Biochemist: The starting design is an 88-residue minibinder against a sulfatase N-terminal domain-containing protein from Halobacteria.

Target: MLILDDMRVDIMHEVANEYDFVTGIDTFRSLGSKSPDWMERNFDNDHPKETARTAYVTGNPFSRMFDGSEFRVFDEVWRYAWDEDRNTIPARALTDRAVRTWRQRGKGMDRMVVHYMQPHDPFVPDPELGTYGSVDSFGREGFGNLWSLTGYTVPRERVWQAYRDNLRYVLDDVTLLLENIDAERVVITADHGHAAGELGLWGHPSDLLLPCVREVPWVETDAVDTETHEPSLEQPDDIAATDADEAVVRERLRDLGYAE

Starting design: EITKEEVKQVAQIHKDYLDQGKYLLMQMAQSVIQIMKAASQFYEVDEKDLEEIKKFLKKGEELSEDEKKALIEFMKRFLSKALEKLSQ

Modelled complex:
Amino acid sequence: MLILDDMRVDIMHEVANEYDFVTGIDTFRSLGSKSPDWMERNFDNDHPKETARTAYVTGNPFSRMFDGSEFRVFDEVWRYAWDEDRNTIPARALTDRAVRTWRQRGKGMDRMVVHYMQPHDPFVPDPELGTYGSVDSFGREGFGNLWSLTGYTVPRERVWQAYRDNLRYVLDDVTLLLENIDAERVVITADHGHAAGELGLWGHPSDLLLPCVREVPWVETDAVDTETHEPSLEQPDDIAATDADEAVVRERLRDLGYAE
Amino acid sequence: EITKEEVKQVAQIHKDYLDQGKYLLMQMAQSVIQIMKAASQFYEVDEKDLEEIKKFLKKGEELSEDEKKALIEFMKRFLSKALEKLSQ
């Protein structure tokens, strides 16, 4: 399963014809309106047999709220591959870890979940929009992100273009992943969507009922390993060094729109 | 299509933003217009209310402090009424 953070149904339809593996798009209702809600509903649903056979490869720092010992592989890639200049994790870091993990799987592992941070802001192809720091003219309360200032300091169409380009950025890496693993069934979906001005709402507040947040795209495909990519990113031996500063982790979560 | 419960939830969120002072005035007014149009699918919204808020938007930054205050109170009254009507 490939989770593309913050991906709406309509933005996936806008780029679908650019990607051969997108042959149809179903609409599903998400378990939550933001990543913590989605994670709680999926990992606390008491499926220990499936979890024990699952690799979780994640770029989302909110994974620190969960005990990963139940997974066959629990790889918090954000701890060692975070891009400090872009204030997010690059898609290639997740792709490299996913390819290596899947190729090296034993008989005890038959499922993998890869959690990419894109298309969620910051928008990797459009760094000039910045992150929360470029919107200093408005308080960091309320929505606390670029989307909440859309139409005031940045035109909605410009932000939507950046959101779309960020989806293309991650789908290019998904293409690479699908060319470098053997899987009979791959699901590409999101944890939740994003309000982009519907009824004056921006972001993904908890418990929001609106379809633009609660409906996610669902794409099914397969993958054949063509052995065309050699992953270079390895998990460091000393992961404790990435945990040394709780304030840094809390700042990353806040910048991603988690209410801390 | 948008549901009654979805409109009610959105109205409550905007009411809370108004009560907390967490808004940009003209953007809030545009949001309230969207809520008025959505709410009109579920109960009879007074057409004079839509005309009134559009007059405020037309003046924009030329609003006096008294007019800004009147706009804020108008939006609070509308959202409170909408929450009541959408709960029936």

How does it sit?

Structural biologist: Every structure and binding outcome here is computed, not measured in an assay. Binder helix 1 lies across a leucine-rich target patch of L199, L201, L208, L209 and L210, using E6, Q9, V10, I13 and H14. Binder Q34, in helix 2, hydrogen-bonds to the L199 backbone. Residues numbered above 88 always belong to the target, and the others we discuss to the binder. Each design is compared with the reference, the best so far.

Biochemist: What about E to Y at position 6, with K to M at position 22?

Structural biologist: E6 rests against L209 and L210, while loop residue K22 has no lasting contact. The calculation disfavors the pair, and no reliable pose emerges. The tyrosine ring may fit poorly, though either swap could be responsible.

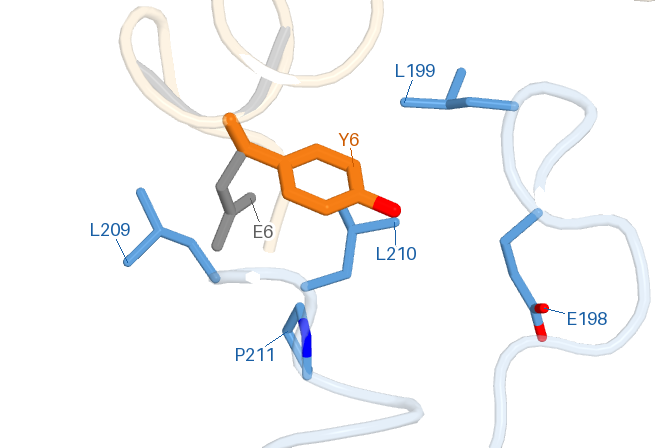
E to Y at position 6, overlaid on the reference pose, with the old side chain gray, the new one orange, and target L209, L210 and P211 blue. Only one of the repeated predictions is pictured each time, with dashes for its possible hydrogen bonds; the text goes by what most predictions agree on, which may be fewer bonds.

Biochemist: Q to K at position 9, with S to A at position 31?

Structural biologist: Q9 hydrogen-bonds to the backbone of target loop residues D207 and L209 and lies against L208 and L209. S31, in helix 2, grazes L199 and G200. Predicted binding is reduced, and the placement is uncertain. Lysine may not reproduce the amide's bonds, but its effect isn't isolated.

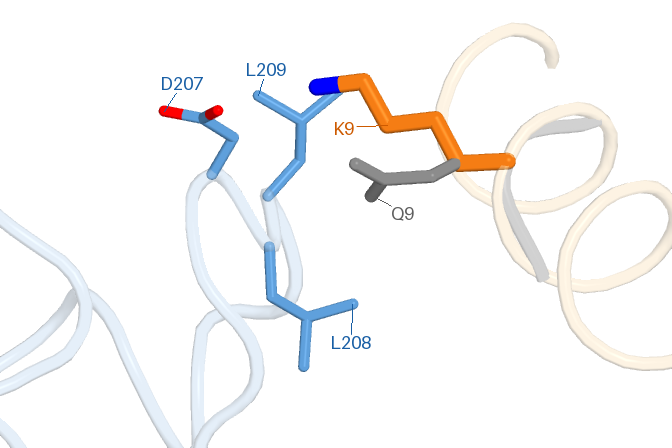
Q to K at position 9, overlaid on the reference pose near target D207, L208 and L209.

Biochemist: V to R at position 10?

Structural biologist: V10 nestles among L199, L201 and L210. This swap is disfavored, with no dependable pose. Burying a long, charged side chain among leucines is probably costly.

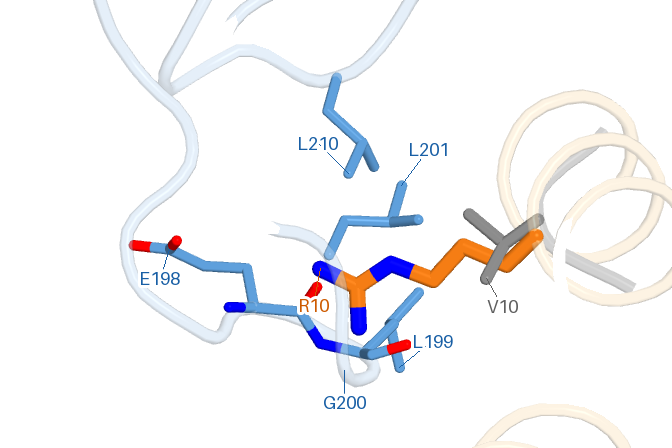
V to R at position 10, overlaid on the reference pose near target L199, L201 and L210.

Biochemist: Q to V at position 9, with K to N at position 22?

Structural biologist: Q9 bonds to the target backbone, and K22 has no regular partner. Predicted binding is reduced, leaving the pose unresolved. Valine's side chain cannot hydrogen-bond, which may contribute.

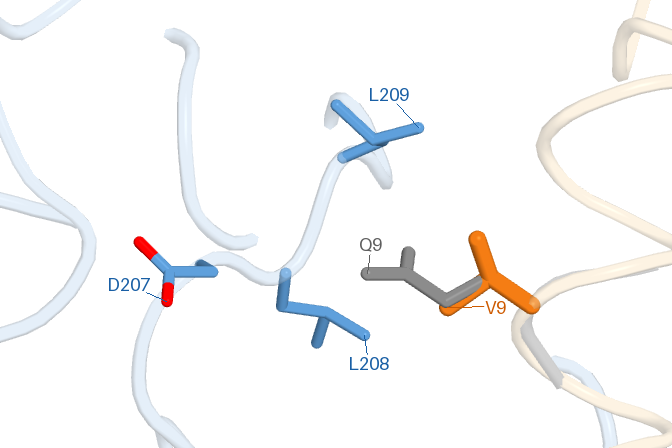
Q to V at position 9, overlaid on the reference pose near target D207 and L209.

Biochemist: S to R at position 31?

Structural biologist: S31 just brushes L199 and G200. The calculation disfavors arginine and finds no convincing placement. There may be little room so near the target backbone.

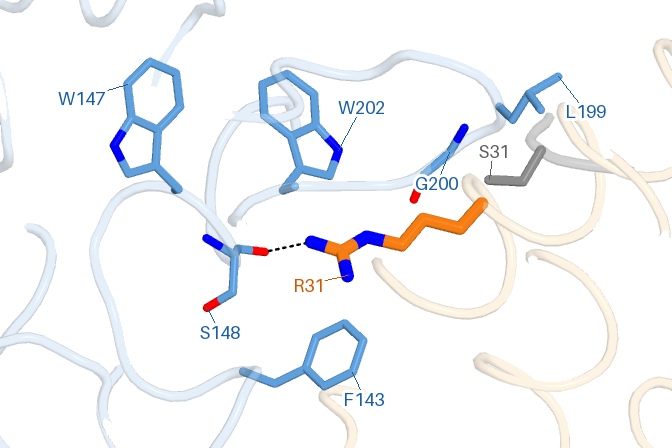
S to R at position 31, near target L199, G200 and W202.

Biochemist: Q to I at position 27?

Structural biologist: Q27, in helix 2, lightly touches S148, T150 and Y152. Predicted binding is reduced, without a clear pose. Those hydroxyl-bearing neighbors may suit an amide better than a branched hydrocarbon.

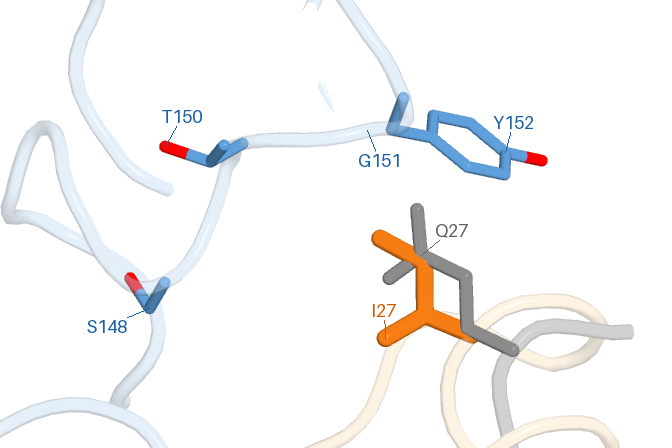
Q to I at position 27, near target S148, T150 and Y152.

Biochemist: E to D at position 5, with S to E at position 31?

Structural biologist: E5, in helix 1, skims L209, as S31 does L199 and G200. The design is disfavored and cannot be placed reliably. Added size and charge at 31 could be the cause, but so could shortening E5.

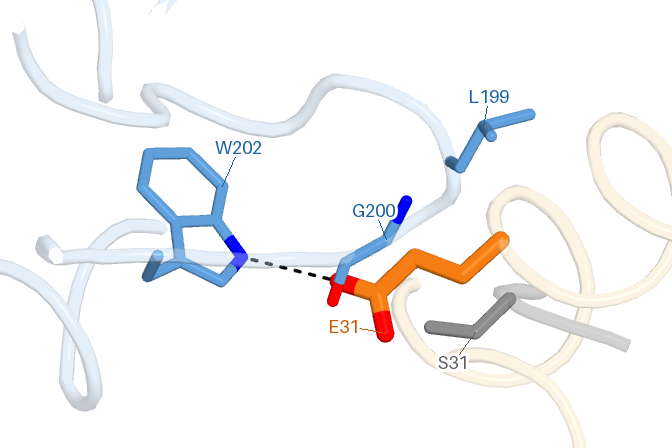
S to E at position 31, near target L199, G200 and W202.

Biochemist: E to N at position 6, with Q to Y at position 9?

Structural biologist: Both original residues hold the target loop around L209. Predicted binding is reduced, and the new contacts are uncertain. Losing the Q9 amide is one plausible reason.

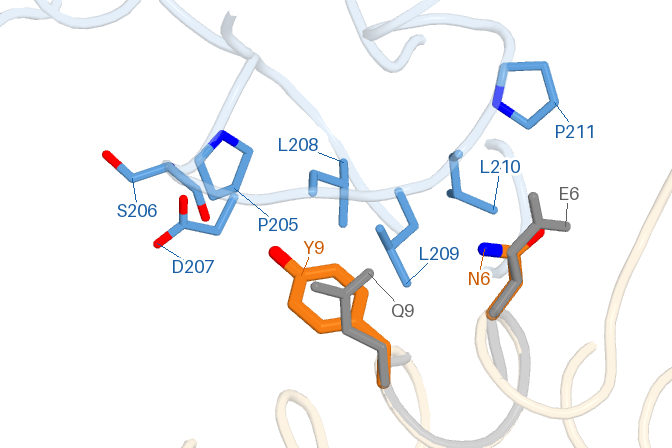
E to N at position 6 and Q to Y at position 9, overlaid on the reference pose near target D207 through P211.

Biochemist: I to M at position 2?

Structural biologist: Loop residue I2 leans on L199. The calculation disfavors methionine and settles on no trustworthy pose. Both side chains are hydrophobic, and the contacts don't explain the result.

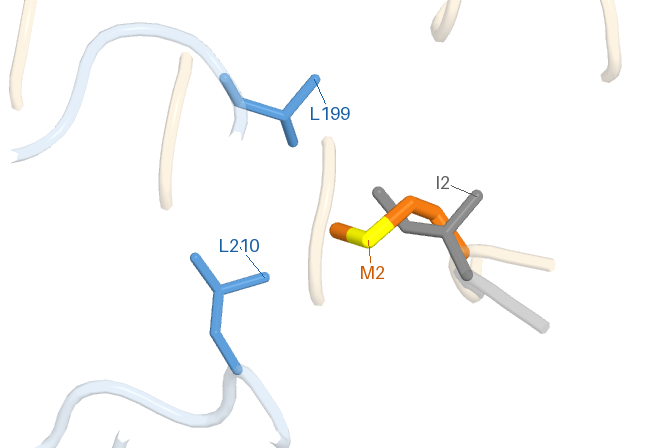
I to M at position 2, near target L199 and L210.

Biochemist: H to E at position 14?

Structural biologist: H14 lies against target strand residues G200 and L201. Predicted binding is reduced, with the placement in doubt. A carboxylate probably suits this nonpolar surface less than a ring does.

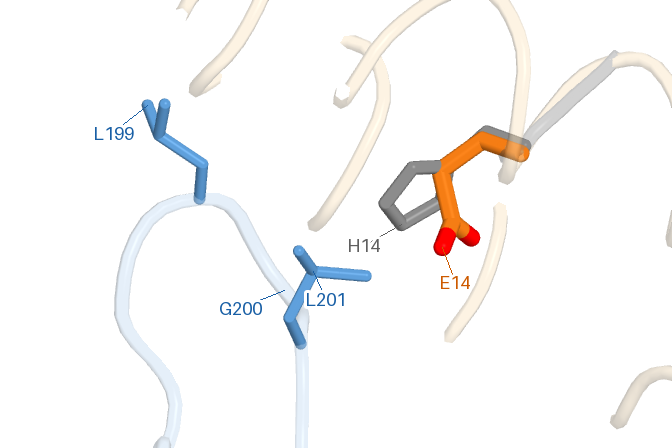
H to E at position 14, overlaid on the reference pose near target G200 and L201.

Biochemist: Q to Y at position 9, with Q to V at position 27?

Structural biologist: Q9 bonds to D207 and L209, and Q27 grazes S148, T150 and Y152. The pair is disfavored, with no secure pose. Losing either amide could account for it.

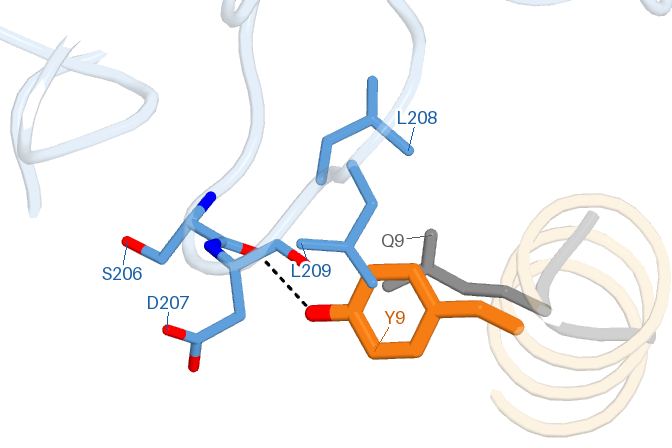
Q to Y at position 9, near target D207, L208 and L209.

Biochemist: L to P at position 24, with K to E at position 69?

Structural biologist: Loop residue L24 contacts F138 and Y152, while K69, in helix 4, has no persistent contact. Predicted binding is improved, and both swaps enter the reference. P24 meets R140, F143 and Y152, and E69 still lacks a steady partner. Proline might stiffen the loop, but neither swap can be credited alone.

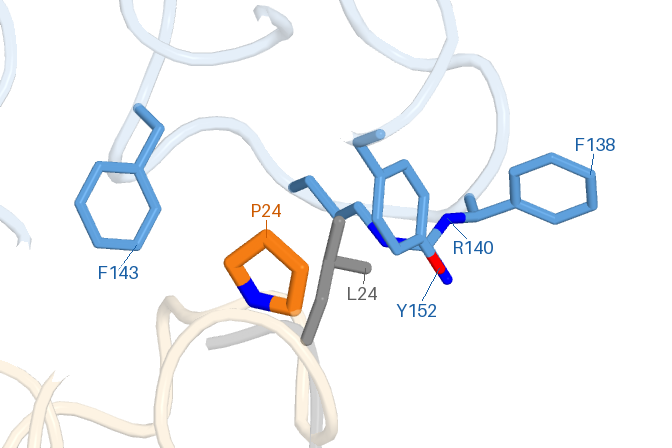
L to P at position 24, near target F138, R140, F143 and Y152.

Biochemist: E to M at position 5, with Q to I at position 27?

Structural biologist: In this reference, E5 rests on L209 and Q27 hydrogen-bonds to the S148 backbone. The calculation disfavors the design and leaves its pose unsettled. Isoleucine's side chain cannot make that bond, a plausible cause since it is also disfavored alone.

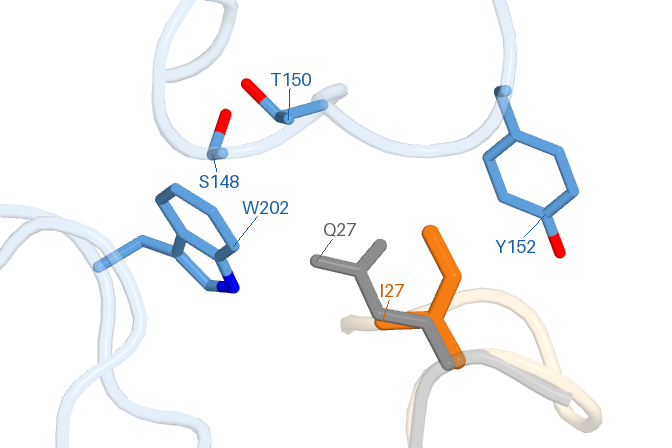
Q to I at position 27, near target S148, Y152 and W202.

Biochemist: S to N at position 31?

Structural biologist: S31 now sits against G200. Predicted binding is reduced, with no reliable placement. Even a modestly larger polar side chain may crowd this spot.

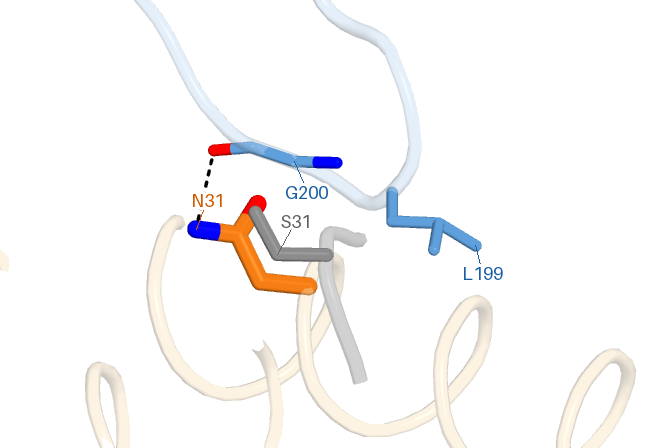
S to N at position 31, near target L199 and G200.

Biochemist: I to F at position 35?

Structural biologist: I35, in helix 2, scarcely reaches L199. The calculation favors this swap, which joins the reference. F35 presses against L199, probably because its ring reaches farther. Elsewhere, V7 gains contact with L199, H14 bonds to the L199 backbone, and M26 meets Y152. Meanwhile I2 leaves L199, P24 leaves Y152, and Q34 loses its bond to L199, so the interface seems to resettle.

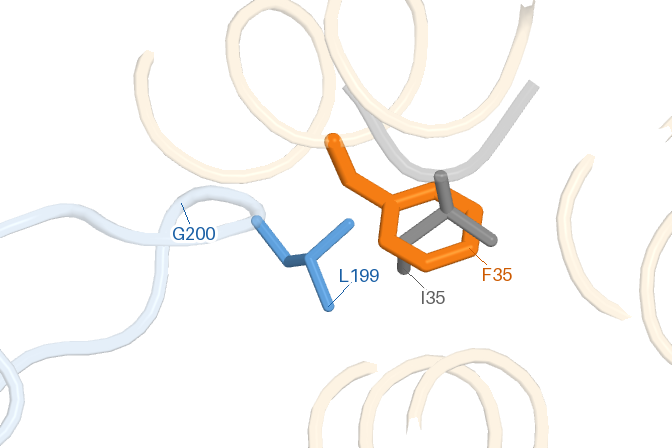
I to F at position 35, near target L199 and G200.

Biochemist: Q to L at position 9, with V to L at position 10?

Structural biologist: Q9 still bonds to D207 and L209, and V10 sits among L199, L201 and L210. Predicted binding is greatly reduced, and no credible pose appears. Lost hydrogen bonds, crowding at 10, or both may be responsible.

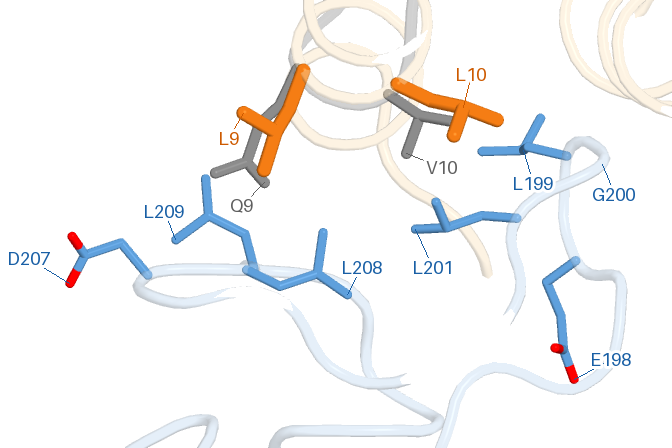
Q to L at position 9 and V to L at position 10, overlaid on the reference pose near target L199, L201, D207 and L209.

Biochemist: E to M at position 6?

Structural biologist: E6 lies against L209 and L210. Predicted binding is greatly improved, making this the reference. M6 keeps both contacts and adds P211. A flexible, uncharged chain probably matches this hydrophobic surface better than glutamate. Bulky tyrosine and short, polar asparagine may not, though both appear only in paired swaps.

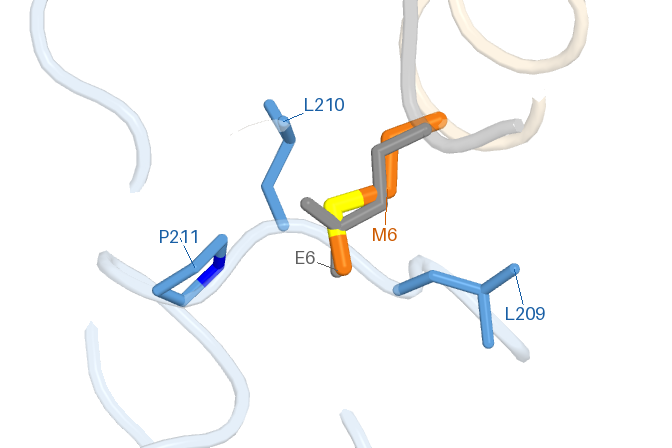
E to M at position 6, near target L209, L210 and P211.

Biochemist: Which design is best overall?

Structural biologist: This one, carrying M6, P24, F35 and E69. The calculation favors it far above the start, and its interface is predicted with confidence.

Final design: EITKEMVKQVAQIHKDYLDQGKYPLMQMAQSVIQFMKAASQFYEVDEKDLEEIKKFLKKGEELSEDEKEALIEFMKRFLSKALEKLSQ

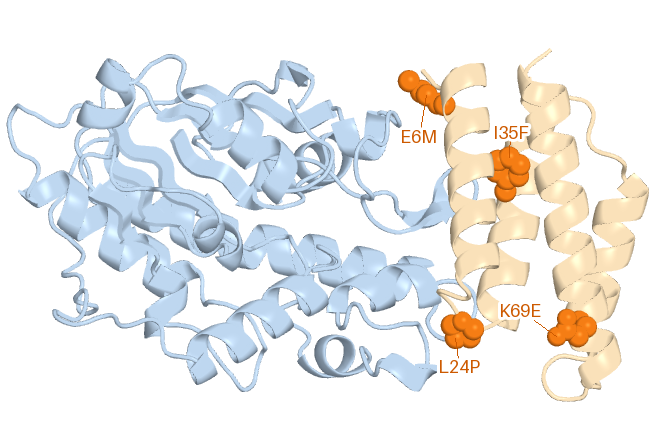
The final complex, with the target pale blue, the binder pale orange, and side chains that differ from the start as orange spheres.

Biochemist: So what does this target want from a binder?

Structural biologist: The predictions favor hydrophobic cover for its leucine patch, together with hydrogen bonds to its backbone. The cover comes from flexible methionine at binder position 6, compact valine at 10 and an aromatic ring at 35, supported by V7, I13 and A38. The backbone bonds run from Q9 to D207 and L209, H14 to L199, Q27 to S148, and small S31 to G200. Target Y152 also contacts binder M26 and hydrogen-bonds with binder E61.

The predictions argue against arginine at 10, glutamate at 14, isoleucine at 27, larger residues at 31 and methionine at 2. Every design replacing Q9 is also disfavored, though always with a second swap. Added hydrophobic surface appears to pay where it meets the leucines without displacing a well-placed glutamine.